A tryptophan in a loop marked one end of the site on this target, a glutaredoxin family protein from Rhodocyclales. Beyond it, a helix and a strand offered a largely hydrophobic surface bordered by charges. All structures and outcomes here were computed, so stronger and weaker describe predictions, not measured affinities.

Target: MAALRVLIHEWCHLCHDLLTDLAPVARELELSVEVVDLAGEPELEARWGEFVPVVMAGDKALCHYHLDADAVRAHFRNFR

Starting antibody Fv: VH: EVQLVESGGGLVQPGGSLRLSCAASGFTFSDTDMTWVRQAPGKGLEWVSVIDTDGDTDYADSVKGRFTISRHNSKNTLFLQMNSLRAEDTAVYYCARDIMKGVFDVWGQGTTVTVSS VL: DIQMTQSPSSLSASVGDRVTITCRASQSIGDGLNWYQQKPGKAPKLLIFASVLRKTGAPSRFSGSGSGTDFTLTISSLQPEDFATYYCQQDDKDSPVTFGQGTKLEIK

Here is the predicted structure of the unmutated complex.
């Protein structure tokens, strides 16, 4: 199953909104989504903290702050 | 490290009162909604009450008018004042962090309340 | 209030089995469905929220699916530490939080 990670910080309001928007897209594309709070991840917080929430595929950031569903769909289109 | 620790449980007679405390650490308590959930012996989970960051509260119908949730943000502490206790209030009481209006990601170990003659 | 009904109430399974637990809401809750694991004598642990989003710490063998009224938790290959009771819970903003009655997963 193809996978996403979403990096968040202390469940911020933008984080909540992005996750709410992501759930139906993840279901549509049958993606496994893991949600990571950077509060316990000092290396990731140093690198990504100013950009949270971030939608990641592996090491690649697909979008941040607001969900870009087309970017997510485009990324996984080539996996078929 | 996020931690929640409940205390104040015990044995109490019907009609009595008890105050539960929940000590929080490892997160910004004042920015976080908090909830109480209980579990009667051998039974499932039952939501009890929530308090938001503005101090607004809500309660399950089964406890309305008898229980009061409150918070002391400078001491990182959540409270549940339980009055007019009944046998059916017998349960383990958990406090939990509410991260998305009903998503409970961290729970304490629970404190046991027994209401018995 | 929204009633949450889990099926089955209990089941027995072997290590390595694929296990499916279902949860039905009495009215539509969109994606507002969460799954918890509880081991005896321990507090519940969040696994899945918003129907399909897995919280870090929950093993990747756990997945959630469904929306509206019918939801499923799947364990792709059961491990010894997965024997527990599982609860679904709705968080629809228009009604009080309610939990399903639980599904006890036992070793066969």
């Amino acid at each position: 199953m193809a996978a996403l990670r979403v990096l968040i910080h202390e469940w911020c309001h933008l984080c909540h909104d992005l996750l709410t928007d992501l759930a139906p897209v993840a279901r549509e594309l049958e993606l496994s989504v893991e949600v990571v709070d950077l509060a316990g991840e000092p290396e990731l917080e140093a690198r990504w903290g100013e950009f949270v929430p971030v939608v990641m595929a592996g090491d690649k950031a697909l979008c941040h702050y607001h969900l870009d569903a087309d970017a997510v769909r485009a990324h996984f289109r080539n996996f078929r | 490290e996020v931690q929640l620790v409940e205390s104040g449980g015990g044995l109490v007679q019907p009609g009595g009162s008890l105050r539960l405390s929940c000590a929080a650490s490892g997160f910004t308590f004042s920015d976080t909604d908090m909830t109480w959930v209980r579990q009667a012996p051998g039974k499932g989970l039952e939501w009890v009450s929530v308090i938001d960051t503005d101090g607004d509260t809500d309660y399950a119908d089964s406890v309305k008018g008898r229980f009061t949730i409150s918070r002391h943000n400078s001491k990182n502490t959540l409270f549940l004042q339980m009055n007019s206790l009944r046998a059916e209030d017998t349960a383990v009481y958990y406090c939990a962090r509410d991260i998305m209006k009903g998503v409970f990601d961290v729970w304490g170990q629970g404190t046991t309340v027994t209401v018995s003659s | 209030d929204i009633q949450m009904t889990q099926s089955p109430s209990s089941l027995s399974a072997s290590v390595g089995d694929r296990v499916t637990i279902t949860c039905r809401a009495s009215q539509s809750i969109g994606d507002g469905l969460n799954w918890y694991q509880q081991k005896p004598g321990k507090a519940p642990k969040l696994l899945i929220f918003a129907s399909v989003l897995r919280k870090t710490g929950a093993p990747s063998r756990f997945s959630g699916s469904g929306s509206g009224t019918d939801f499923t938790l799947t364990i792709s290959s059961l491990q010894p530490e997965d024997f527990a009771t599982y609860y679904c819970q709705q968080d629809d903003k228009d009604s009080p939080v309610t939990f399903g009655q639980g599904t006890k997963l036992e070793i066969k």

H: and L: mark the binder's heavy and light chains, each numbered sequentially, and target residues have no prefix. Initially, H:I99, H:M100 and L:F49 lay against the tryptophan, W11. CDR-L2 paired with the strand backbone at V33 and V35, and L:D31 formed a salt bridge with R27 on the helix.

## Design 1

H:I99E, L:A50R, L:V52L and L:T56I made predicted binding much weaker. In the parent, H:I99 touched W11, L:A50 and L:V52 lay by A23, and L:T56 hydrogen-bonded to E34. The variant could not be placed reliably, but two new charges beside nonpolar surface and a missing hydroxyl were plausible costs.

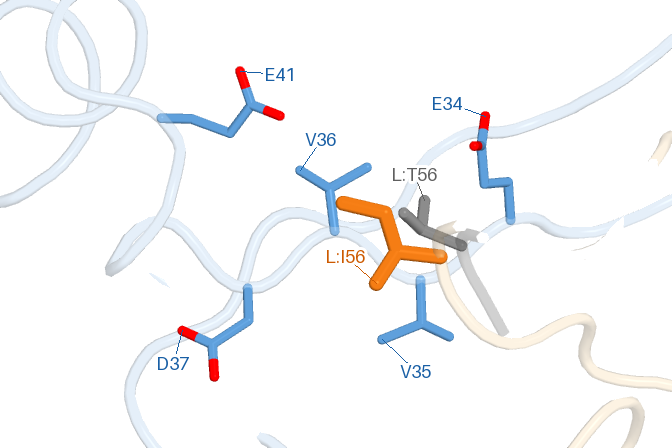
L:T56I beside E34, V35 and V36, with the old side chain gray, the new one orange and target residues blue. Throughout, dashed lines are the polar contacts of just the one model drawn; the text follows the consensus of the predictions, so the two can differ.

## Design 2

With H:R97L, L:A50D, L:L53F and L:R54S, predicted binding was far weaker. The first two positions had only grazed the target, whereas L:L53 had rested on L19 and V33, and L:R54 on E34. No dependable binding mode emerged to show which loss mattered.

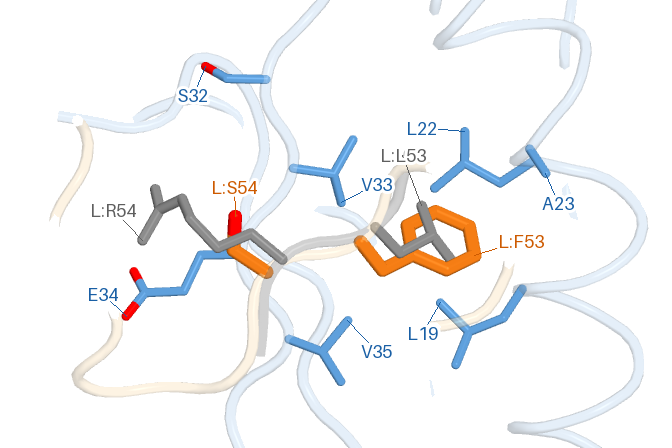
L:L53F and L:R54S near L19, V33 and E34.

## Design 3

Pairing H:K101P with L:L53Y weakened predicted binding greatly and left the complex uncertain. Tyrosine enlarged the side chain facing L19 and V33. H:K101 had no stable contact, although proline could have altered the shape of CDR-H3.

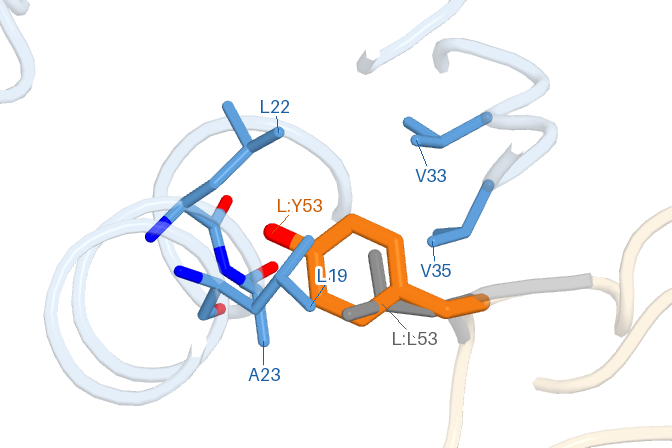
L:L53Y near L19, A23 and V33, with the variant laid onto the parent's pose.

## Design 4

H:M100F, H:V103I, L:L53Y and L:K55F also gave much weaker predicted binding. H:M100 had fitted against W11, H16 and L19, where a rigid ring may have been awkward. With three new aromatics and no trustworthy placement, the cause stayed open.

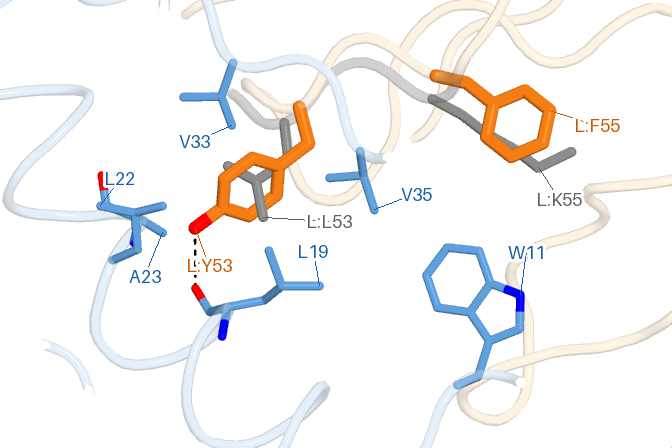
L:L53Y and L:K55F with W11, L19 and V35.

## Design 5

Predicted binding fell sharply with L:V52L, L:R54E, L:K55R and L:T56V. The new contacts could not be established, but the chemistry looked unfavorable for E34: its neighboring arginine became an acid, and its threonine partner lost the hydroxyl.

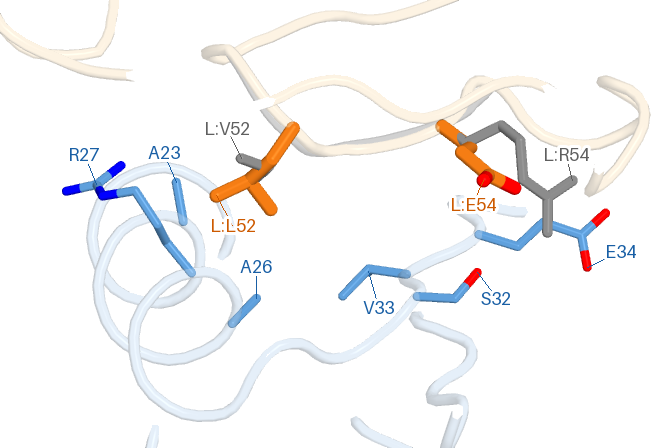
L:R54E and L:V52L near E34 and A23, with the variant superimposed on the parent's pose.

## Design 6

H:D33V, L:V52I, L:L53Y and L:K55L made predicted binding stronger, and this became the parent. L:Y53 kept leucine's contacts with L19 and V33, added A23 and V35, and hydrogen-bonded to the backbone of L19 and A23. A ring tipped with a hydroxyl seemed well suited to spanning strand and helix.

L:I52 extended beyond A23 to R27, and L:L55 reached W11. H:V33 made no lasting contact, and H:M100 left L19. The gain belonged to the combination, since the same tyrosine had appeared in designs 3 and 4.

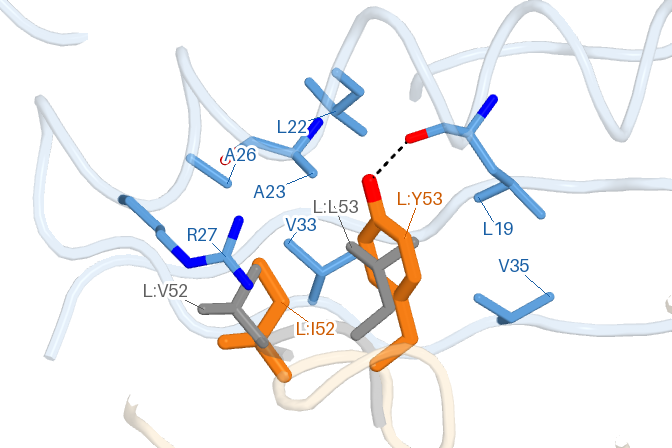
L:L53Y and L:V52I among L19, A23, R27, V33 and V35.

## Design 7

L:F49Y with L:Y53W left predicted binding much weaker, without a credible complex. Both positions had contacted L19 and V35, so enlarging them may have crowded a shared surface. Tryptophan also lacked the hydroxyl of L:Y53.

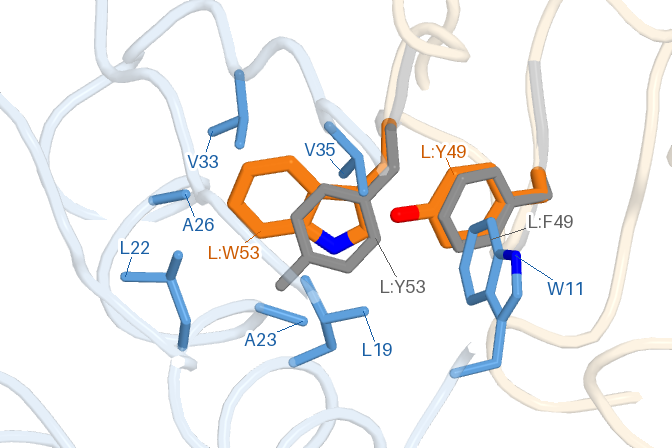
L:Y53W and L:F49Y near W11, L19 and V35, with the variant laid onto the parent's pose.

## Design 8

H:D98E alone strengthened predicted binding and was carried forward. Aspartate had made no consistent contact, whereas glutamate lay against W11 and hydrogen-bonded to it through the binder's backbone.

The neighbors shifted too. H:V33 met W11, and H:R97 gained salt bridges to E10 and D37, while H:I99 and H:M100 gave up their packing on W11 and H:I99 lost a hydrogen bond to H16. One extra methylene apparently reseated CDR-H3.

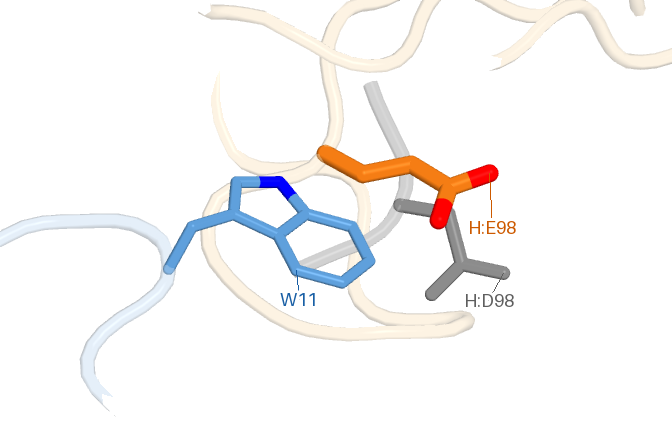
H:D98E beside W11.

## Design 9

Predicted binding was stronger with H:T53S and H:I99L, and both entered the parent. Leucine retained isoleucine's contacts with E10 and D37 and its backbone bond to W11, and also reached I8, while H:M100 left H16. H:53 had no steady contact either way, making leucine's different branching the likelier, though unisolated, explanation.

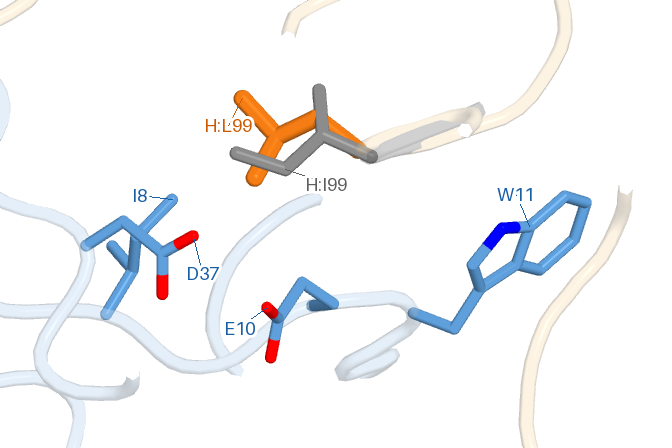
H:I99L with I8, E10, W11 and D37.

## Design 10

H:E98A, L:S51G, L:Y53H and L:T56A produced far weaker predicted binding. L:S51 had merely brushed R27, but the other substitutions shortened side chains engaging W11, the helix and E34. Those losses probably accumulated, though the modelled complex was too uncertain to tell.

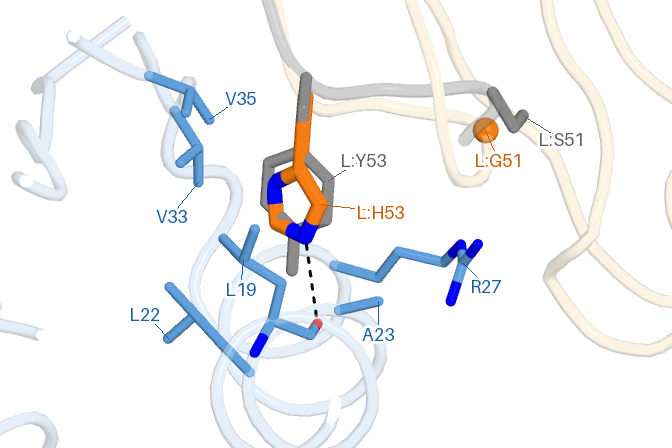
L:Y53H and L:S51G near L19, A23 and R27.

## Design 11

After L:S51Q and L:R54Y, predicted binding was much weaker. Glutamine still only skimmed R27. Tyrosine preserved the backbone pairing and lay along S32, V33 and E34, but forfeited arginine's salt bridge to E34, suggesting that the charge mattered. L:F49 also lost L19, L:I52 lost R27, and L:T56 lost one hydrogen bond to V35.

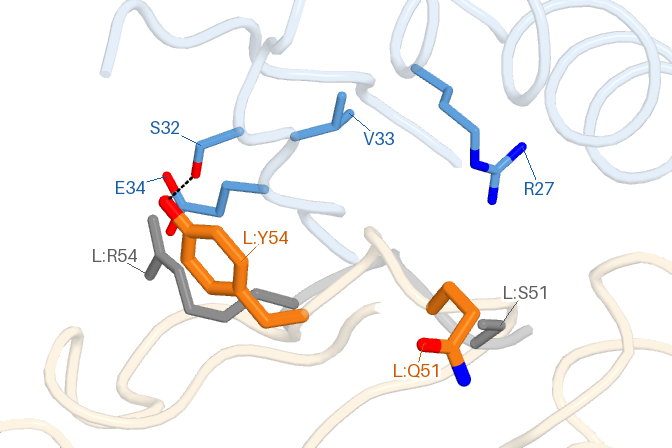
L:R54Y and L:S51Q beside R27, S32, V33 and E34.

## Design 12

H:L99N, L:D31L, L:Y53N and L:L55H weakened predicted binding severely. No reliable arrangement was found, but the set removed the leucine on I8, the acid paired with R27 and the ring between helix and strand, any of which could have hurt.

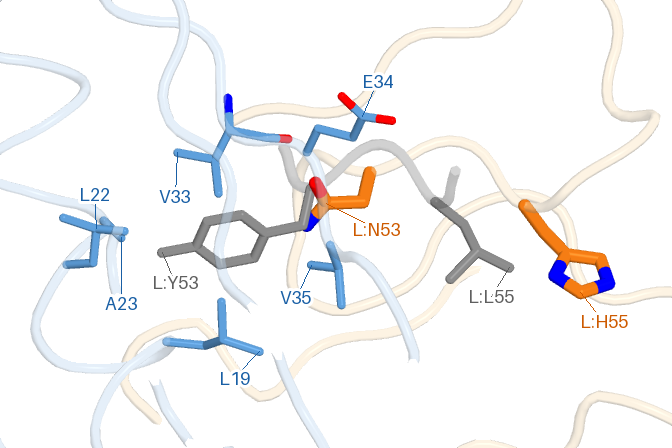
L:Y53N and L:L55H near L19, A23, V33 and V35.

## Design 13

Combining H:L99F and L:T56L gave much weaker predicted binding. H:F99 kept the same partners as leucine. L:L56 held the backbone pairing and reached E41, but lost threonine's hydrogen bonds to E34 and the V35 backbone. The missing hydroxyl was the clearest suspect, although phenylalanine's bulk may have contributed.

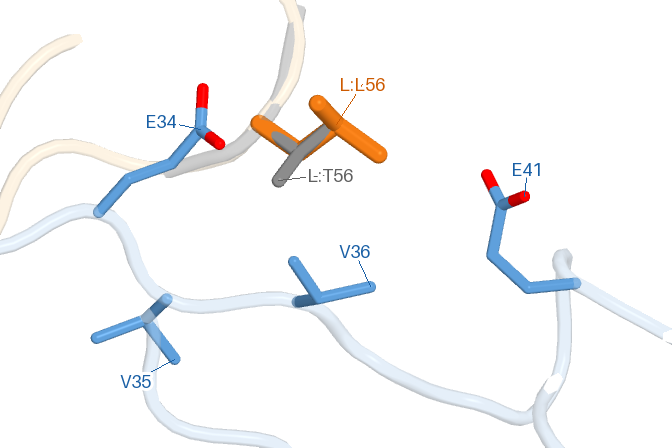
L:T56L with E34, V35, V36 and E41.

## Design 14

H:V33I and H:L99S made predicted binding far weaker. H:I33 no longer met W11, and H:S99 touched W11 in place of I8, E10 and D37. H:R97 lost its bridge to D37, and both H:98 and H:99 lost their backbone bonds to W11. Serine was perhaps too small to hold the loop in position.

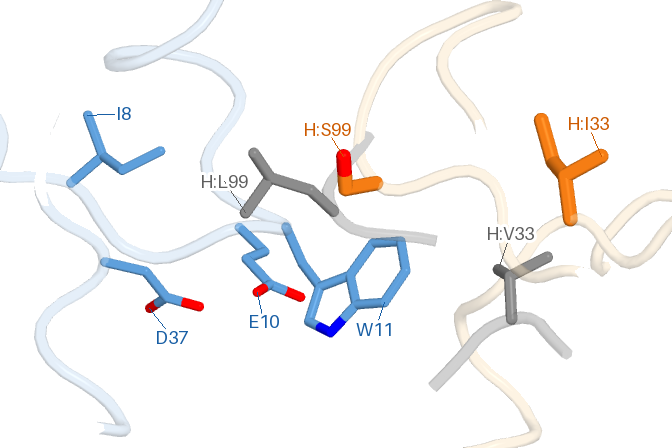
H:L99S and H:V33I near I8, E10, W11 and D37.

## Design 15

The single substitution L:D31A left predicted binding much weaker. The salt bridge to R27 gave way to a contact with T20. H:M100 regained H16 and L19, but H:R97 lost its bridge to D37 and H:L99 left I8, suggesting that this one charge pair helped orient the whole Fv.

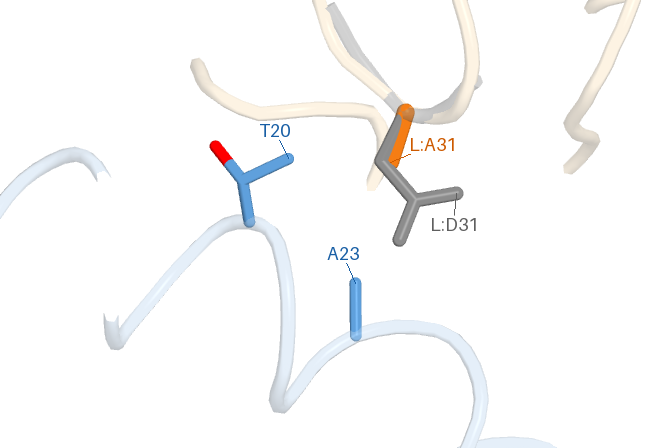
L:D31A near T20 and A23, with the parent laid onto the variant's pose.

## Design 16

With the reversion H:E98D, predicted binding was weaker. Aspartate kept both the packing and the backbone bond to W11, and H:M100 regained L19, so the contacts did not explain the drop. It did agree with design 8 in favoring glutamate.

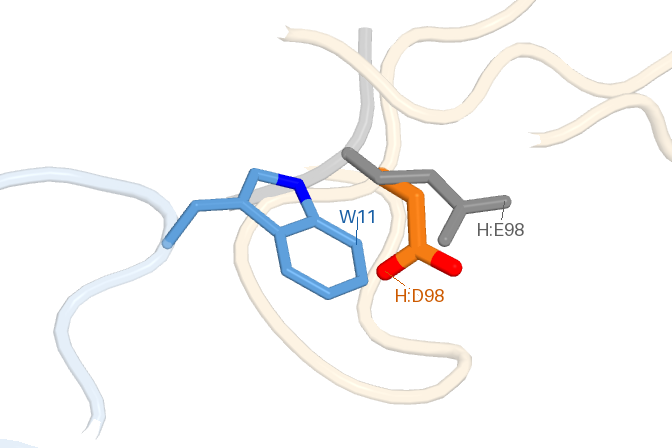
H:E98D next to W11.

## The resulting binder

Design 9 was the best overall, with far stronger predicted binding than the start and a confidently modelled interface. It carried H:D33V, H:T53S, H:D98E, H:I99L, L:V52I, L:L53Y and L:K55L.

Final sequence: VH: EVQLVESGGGLVQPGGSLRLSCAASGFTFSDTVMTWVRQAPGKGLEWVSVIDSDGDTDYADSVKGRFTISRHNSKNTLFLQMNSLRAEDTAVYYCARELMKGVFDVWGQGTTVTVSS VL: DIQMTQSPSSLSASVGDRVTITCRASQSIGDGLNWYQQKPGKAPKLLIFASIYRLTGAPSRFSGSGSGTDFTLTISSLQPEDFATYYCQQDDKDSPVTFGQGTKLEIK

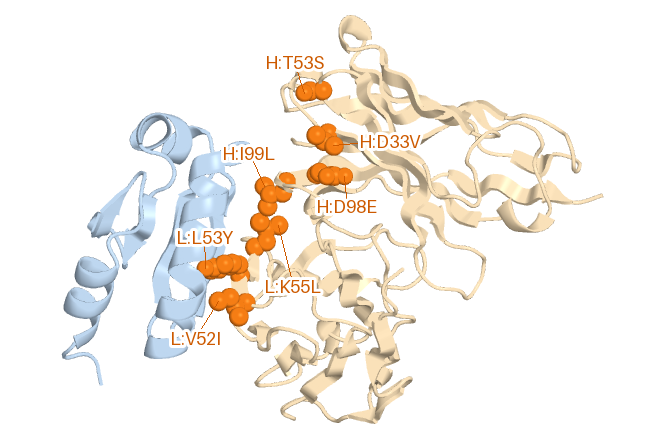
The whole final complex, with the target pale blue, the binder pale orange and side chains that differ from the start as orange spheres.

## What the predictions favored

Along the helix and strand, the predictions favored hydrophobic packing from L:F49, L:I52 and L:Y53, with the tyrosine also bonding to the helix backbone. Polar partners flanked this patch: an acid at L:31 for R27, and a positive charge at L:54 and a small hydroxyl side chain at L:56 for E34, with both backbones paired to the strand.

Around W11, they favored valine at H:33, glutamate at H:98, leucine at H:99 reaching I8, and arginine at H:97 for E10 and D37. Only the preferences at L:31 and H:98 were tested singly. On this computed evidence, the changes to avoid were removing the polar partners of R27 and E34, shrinking H:99 to a polar residue, and replacing L:Y53, even with another ring.